The target was a metal-sensitive transcriptional repressor from Desulfovibrionaceae.

Target sequence: MTHDTTGIDELQKNVLSRLRKVEGQIRGIQNMVQEGKECEDILIQVRAVRSALKSTTALMLKRYVTACYQKMQEHPDPAEAQRKMEKTIQLLTNFLDG

Starting binder sequence: SEEEELKEFLEEVVEKLIEVLKKGDSKKALQVLKDALEEIKKKYKNNEKLRLKGLMVLQKILAKIIFASGDKDEETLEEIEEALKEIVEEIINQ

All structures and binding outcomes below were predicted by computation, and none was measured experimentally.

## Design 1

The starting binder, the first incumbent, received Leu30Lys, Lys41Ile, Arg51Glu and Leu62Phe. Leu30 had contacted target Leu92, Lys41 had formed a salt bridge with target Glu86, Arg51 was peripheral, and Leu62 had rested against target Met85, Thr88 and Leu92. The combination was predicted to be severely damaging. No reliable binding pose emerged, possibly because a hydrophobic contact became charged and a salt-bridge partner was removed.

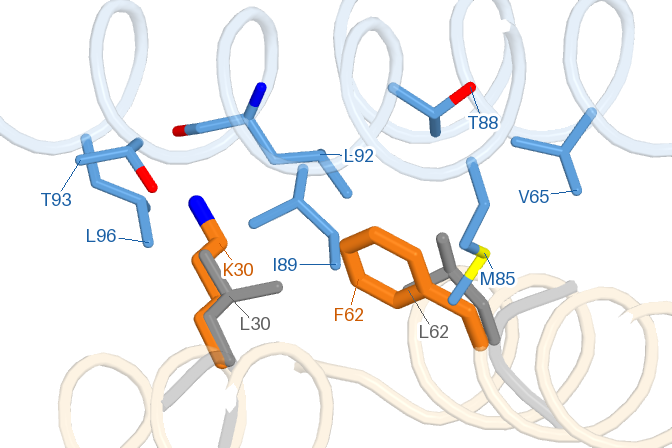
Leu62Phe and Leu30Lys overlaid on the incumbent's pose near target Met85 and Leu92, with old side chains gray, new ones orange and target residues blue. The close-ups each come from a single predicted structure, whose polar contacts are dashed; the discussion ignores those that don't recur across predictions.

## Design 2

Leu30Asn, Ala63Gly, Ile66Val and Ala68His were combined. Leu30 had touched target Leu92, Ala63 target Val65, and loop residue Ile66 target Ala58, Lys62 and Leu92, while Ala68 made little contact. The predicted effect was strongly deleterious, and the binder could not be placed confidently. Lost nonpolar surface and a helix-weakening glycine may both have contributed.

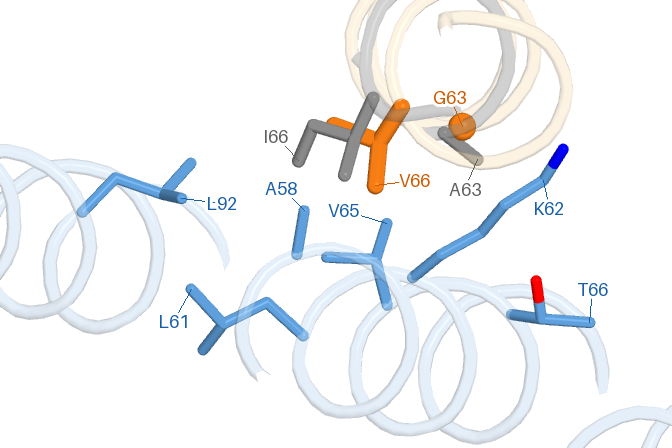
Ile66Val and Ala63Gly overlaid on the incumbent's pose near target Lys62, Val65 and Leu92.

## Design 3

Binder helix 3 received Glu48Gln, Met56Leu, Gln59Lys and Leu62Phe. The original residues had collectively touched target Pro78, Tyr69, Gln73, Met85, Thr88 and Leu92. This set was predicted to be highly damaging. Without a dependable pose the cause remained uncertain, although charge at position 59 and bulk at 62 were plausible factors.

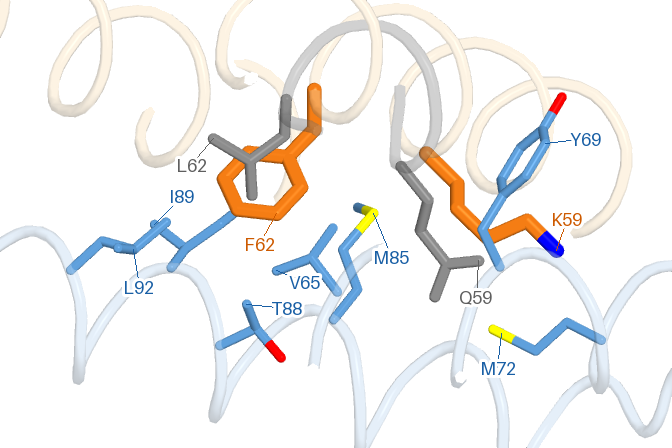
Gln59Lys and Leu62Phe near target Val65, Tyr69 and Met85.

## Design 4

This design carried Glu48Met, Leu52Trp, Leu62Tyr and Ser69Asp. Glu48 and Leu52 had met target Pro78, Leu62 target Met85, Thr88 and Leu92, and Ser69 had grazed target Arg18. The substitutions were predicted to be severely deleterious, leaving no credible pose. Every aromatic replacement at position 62 accompanied such a loss, suggesting limited room, though none was tested alone.

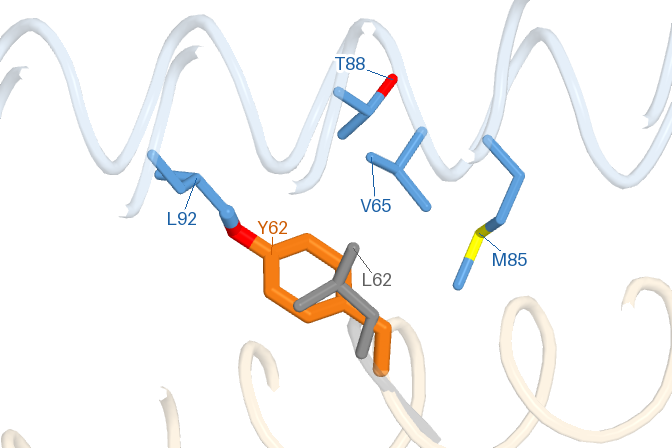
Leu62Tyr beside target Val65, Met85, Thr88 and Leu92.

## Design 5

The loop substitutions Ile66Val, Ala68Asp and Gly70Arg accompanied Ile91Ser in helix 4. Ile66 had contacted target Ala58, Lys62 and Leu92, and Ile91 target Tyr69; the other two were marginal. Together they were predicted to be damaging. The pose was unresolved, but shortening both isoleucines may have sacrificed useful hydrophobic contact.

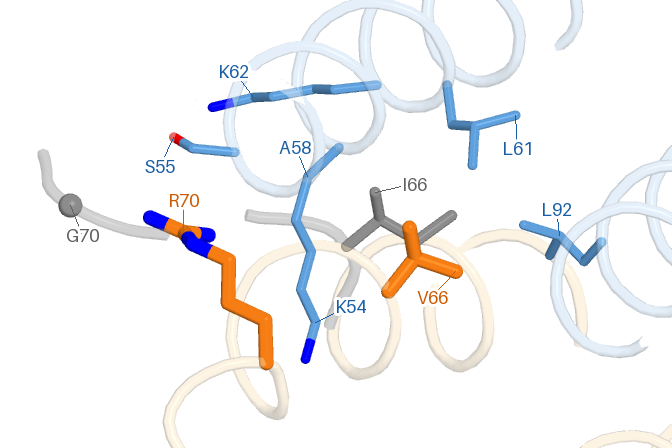
Ile66Val and Gly70Arg near target Lys54, Ala58 and Lys62.

## Design 6

Lys60Leu replaced a helix 3 residue lying against target Tyr69. It was predicted to be neutral and was not retained. Leucine kept that contact, apparently standing in for lysine's aliphatic stem. Elsewhere, binder Leu52 gained target Met72 while binder Gln59 lost target Met85.

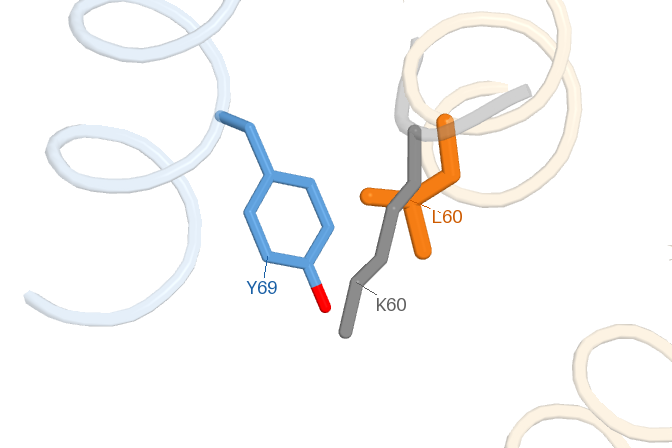
Lys60Leu against target Tyr69.

## Design 7

Leu33Gly, Glu48Lys, Leu58Ile and Ala68Ser came next. Glu48 had touched target Pro78 and Leu58 target Met85, whereas Leu33 and Ala68 scarcely reached the target. The set was predicted to be tolerated, and the incumbent stood. The binder shifted, bringing its Ile58 onto target Ile89. A new hydrogen bond from binder Arg51 to target Gln82 perhaps helped offset packing lost along binder helix 2.

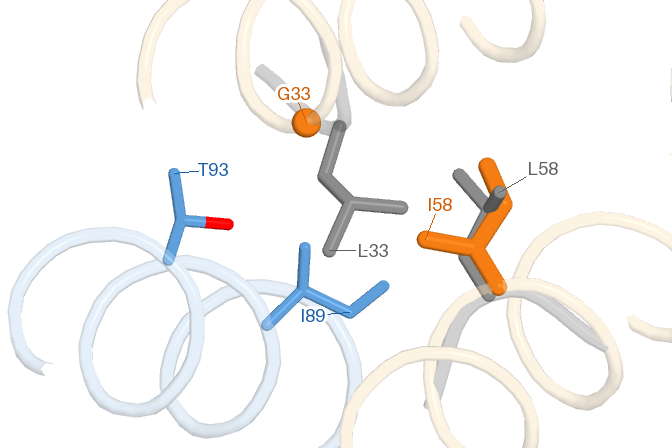
Leu58Ile and Leu33Gly near target Ile89 and Thr93, with the incumbent overlaid on the new pose.

## Design 8

Leu62Ile altered only the helix 3 side chain facing target Met85, Thr88 and Leu92. It was predicted to be strongly advantageous, and this design became the incumbent. Ile62 preserved those contacts and added target Val65. Binder Leu52, Leu55 and Gln59 also gained target Met72, Met85 and Cys68, respectively. Because isoleucine matches leucine in size but branches closer to the backbone, the benefit probably came from a better fit to this largely nonpolar patch.

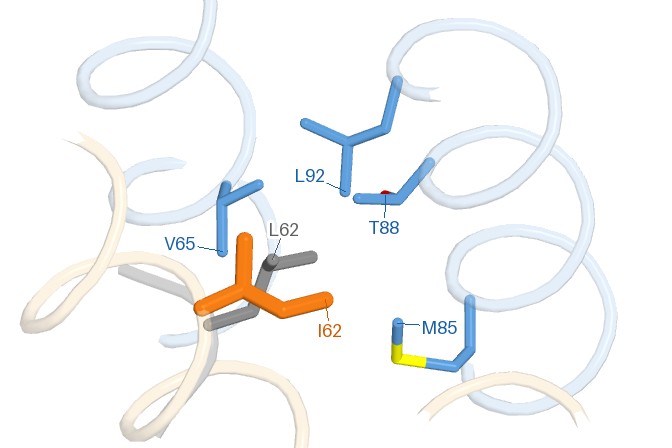
Leu62Ile among target Val65, Met85, Thr88 and Leu92.

## Design 9

Ser26Ala, Leu37Glu, Arg51Lys and Ile66Met were applied to the new incumbent. Ser26 had touched target Leu96, Leu37 target Met85 and Glu86, and Ile66 target Leu61, Lys62 and Leu92; Arg51 was peripheral. The result was predicted to be severely damaging. Binder Glu37 sat close to target Glu86, suggesting charge repulsion. Although Met66 retained its predecessor's partners, neighboring binder Phe67 lost target Ala58 and Leu59.

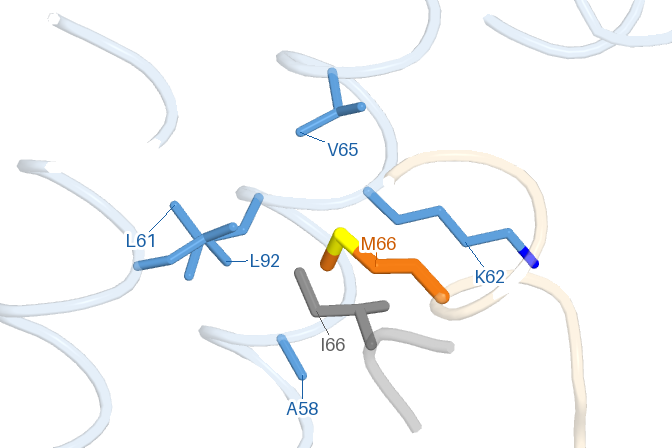
Ile66Met near target Leu61, Lys62 and Leu92.

## Design 10

Leu30Arg, Leu33Val, Lys41Gln and Met56Gly were introduced together. Leu30 had covered target Ile89, Leu92, Thr93 and Leu96, and Leu33 had brushed target Ile89. Lys41 had paired with target Glu86, and Met56 had contacted target Tyr69, Met72 and Gln73. A strongly deleterious effect was predicted. In a shifted pose, Arg30 kept only target Thr93, Gln41 replaced the salt bridge with a hydrogen bond, and Gly56 made almost no contact. Lost hydrophobic packing at position 30 was a likely contributor, consistent with designs 1 and 2.

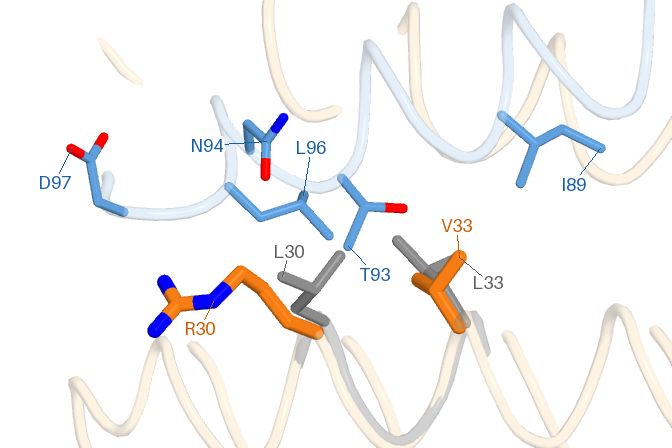
Leu30Arg and Leu33Val near target Ile89, Thr93 and Leu96, with the incumbent overlaid on the new pose.

## Design 11

This design combined Leu37Asn, Glu48Ala, Met56Gly and Gln59Phe. Leu37 had touched target Met85 and Glu86, Glu48 target Pro78, Met56 target Tyr69, Met72 and Gln73, and Gln59 target Val65, Cys68 and Tyr69. The combination was predicted to be beneficial, and all four substitutions were carried forward.

Phe59 kept glutamine's partners and added target Met72, Lys84 and Met85, while Asn37 hydrogen-bonded to target Gln82. Ala48 and Gly56 made little contact. The aromatic ring plausibly filled a hydrophobic groove between target helices, perhaps using room vacated by Met56, but individual contributions were not separated.

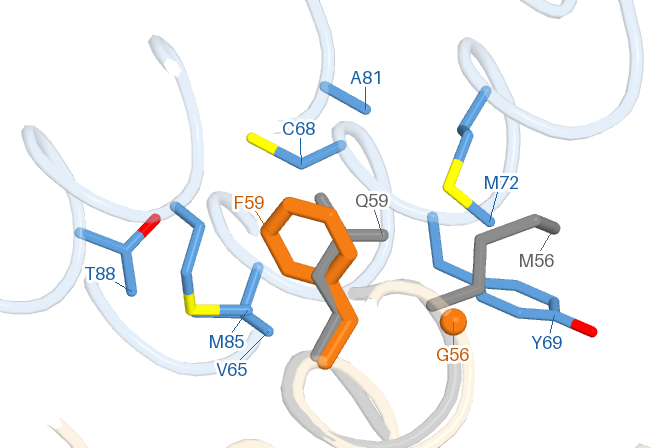
Gln59Phe and Met56Gly near target Cys68, Tyr69, Met72 and Met85.

## Design 12

Gly70Glu added a side chain at a loop position lacking any consistent target contact. Its predicted effect was neutral, so the incumbent remained. Glu70 reached target Lys54 and Ala58, but these contacts at the interface edge apparently added little.

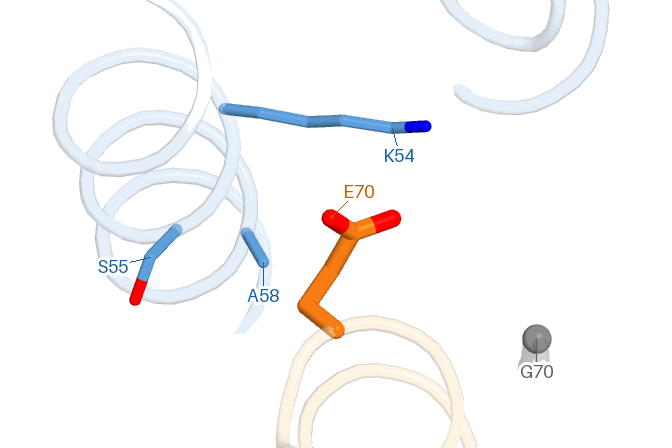
Gly70Glu near target Lys54 and Ala58, with the incumbent overlaid on the new pose.

## Design 13

Phe59Val changed the residue spanning target Val65, Cys68, Tyr69, Met72, Lys84 and Met85. This was predicted to be severely damaging, and no trustworthy pose remained. Valine was probably too short to bridge the groove. As a single substitution, it supported a central role for Phe59 in the incumbent.

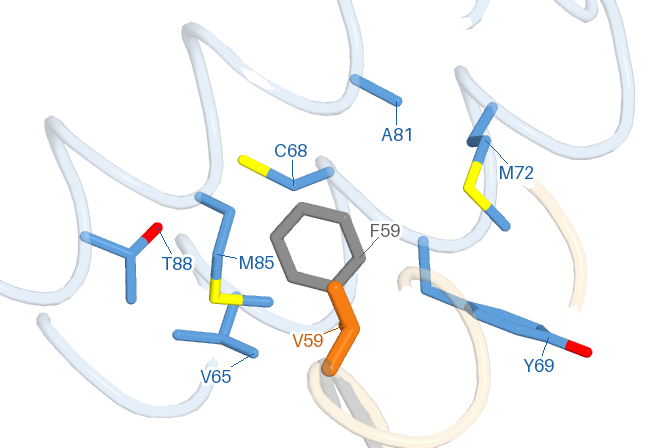
Phe59Val overlaid on the incumbent's pose near target Cys68, Tyr69, Met72 and Met85.

## Design 14

Ser26Leu replaced the helix 2 residue beside target Leu96. It was predicted to be tolerated without benefit and was not kept. Leucine touched the same partner, while binder Ile62 lost target Leu92, so the extra nonpolar surface seemingly brought no net gain.

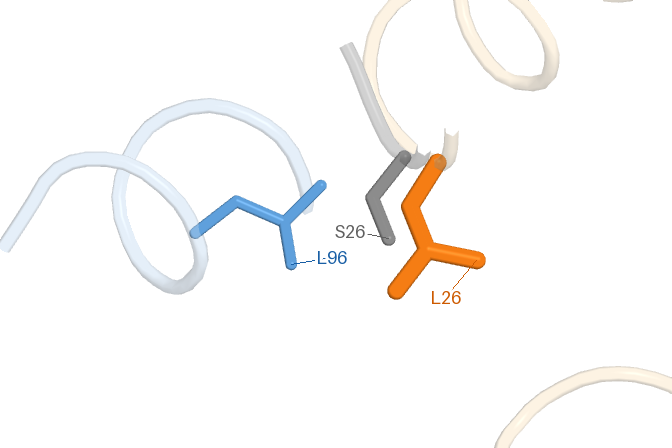
Ser26Leu beside target Leu96.

## Design 15

Leu55Phe altered a helix 3 residue resting on target Ala81, Gln82 and Met85. The substitution was predicted to be advantageous and entered the incumbent. Phe55 had the same partners, possibly covering them more fully with its broad ring. Binder Asn37, Ala48 and Ile91 gained target Ile89, Pro78 and Tyr69, respectively, although Asn37 lost a hydrogen bond to target Gln82 and binder Arg51 lost its packing against target Pro78.

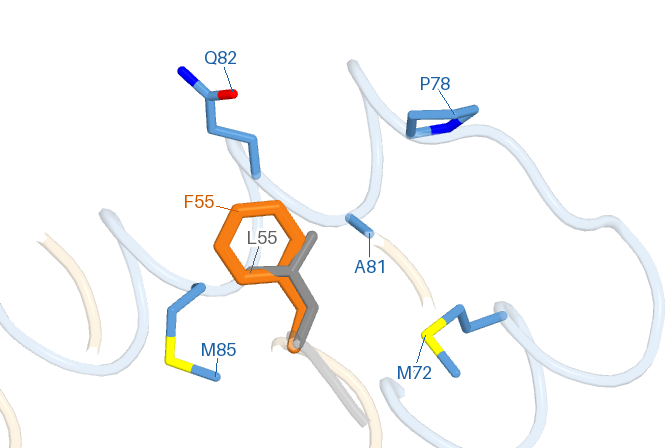
Leu55Phe against target Ala81, Gln82 and Met85.

## Design 16

Ala63Leu enlarged a helix 3 residue that had only skimmed target Lys62, Val65 and Thr66. The change was predicted to be deleterious. Leu63 engaged those residues, but binder Phe55 lost target Met85 and binder Ile91 lost target Tyr69. The added bulk may have disturbed how the helix was seated.

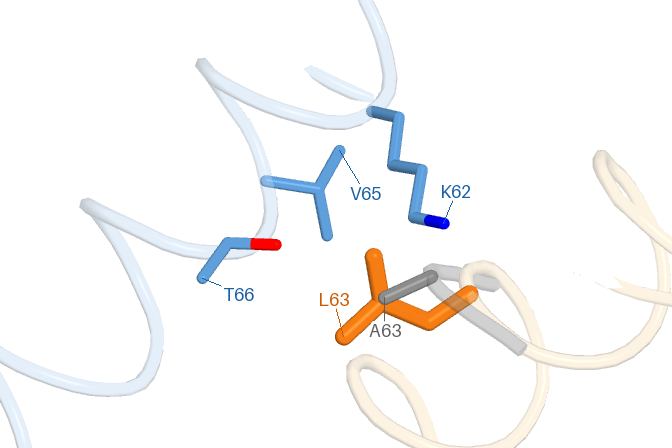
Ala63Leu facing target Lys62, Val65 and Thr66.

## Design 17

Ser26Leu, at the contact with target Leu96, was repeated with Phe55 present. This time it was predicted to be damaging. The local contact persisted and binder Ser69 gained a backbone hydrogen bond to target Ser55, but binder Asn37, Ala48 and Phe55 lost target Ile89, Pro78 and Met85, respectively. The substitution's effect thus appeared to depend on packing elsewhere.

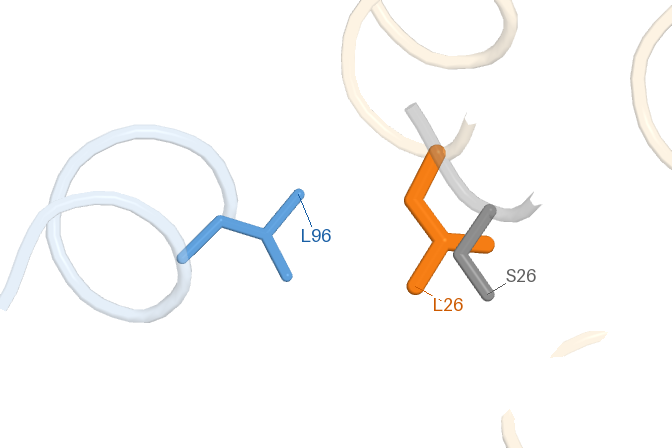
Ser26Leu next to target Leu96.

## Design 18

Lys60Leu was also repeated, again replacing a lysine against target Tyr69. Previously neutral, it was now predicted to be deleterious. Leu60 retained the tyrosine contact, but binder Ile91 lost it, while binder Phe67 gained target Leu59 and Lys62. This exchange did not clearly explain the outcome.

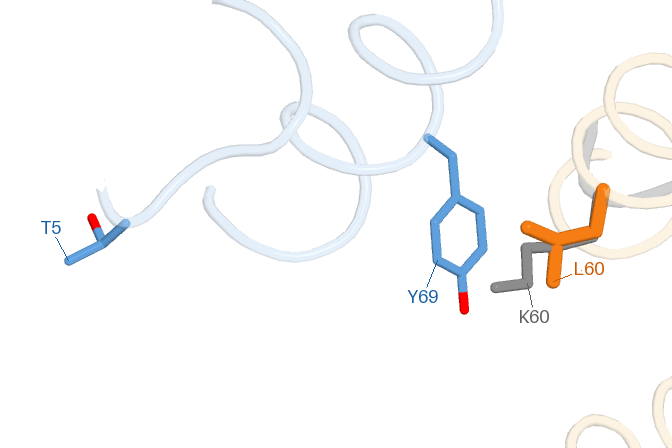
Lys60Leu with target Thr5 and Tyr69.

## Final design and target preferences

Design 15 was the best overall and was predicted to bind far better than the start. It carried Leu37Asn, Glu48Ala, Leu55Phe, Met56Gly, Gln59Phe and Leu62Ile.

Final binder sequence: SEEEELKEFLEEVVEKLIEVLKKGDSKKALQVLKDANEEIKKKYKNNAKLRLKGFGVLFKIIAKIIFASGDKDEETLEEIEEALKEIVEEIINQ

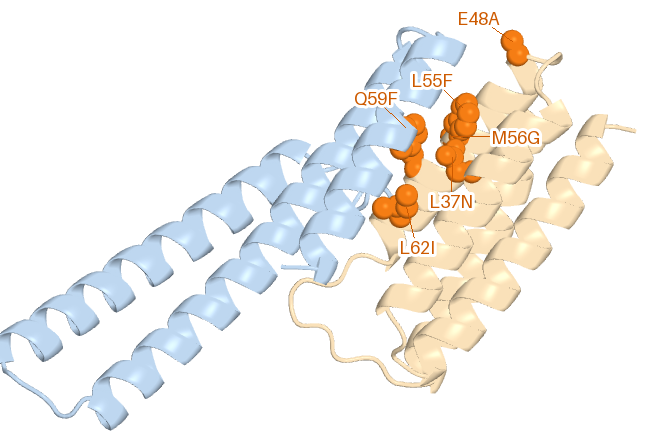
The final complex, with the target pale blue, the binder pale orange and side chains differing from the start as orange spheres.

The predictions favored a closely fitted hydrophobic face on binder helix 3, centered on target Met85. It comprised phenylalanine at 55 against target Ala81 and Gln82, phenylalanine at 59 reaching target Cys68, Tyr69 and Met72, and isoleucine at 62 between target Val65 and Leu92. Evidence from combined substitutions, and therefore less certain, favored leucine at 30 against target Leu92 and Leu96, isoleucine at 66, and an uncharged residue at 37 with lysine at 41 near target Glu86.

The predictions disfavored valine at binder position 59 and leucine at 63, as well as leucine at 26 or 60 in the final background. More tentatively, they argued against aromatic residues at 62, polar or charged residues at 30, and an acidic residue at 37.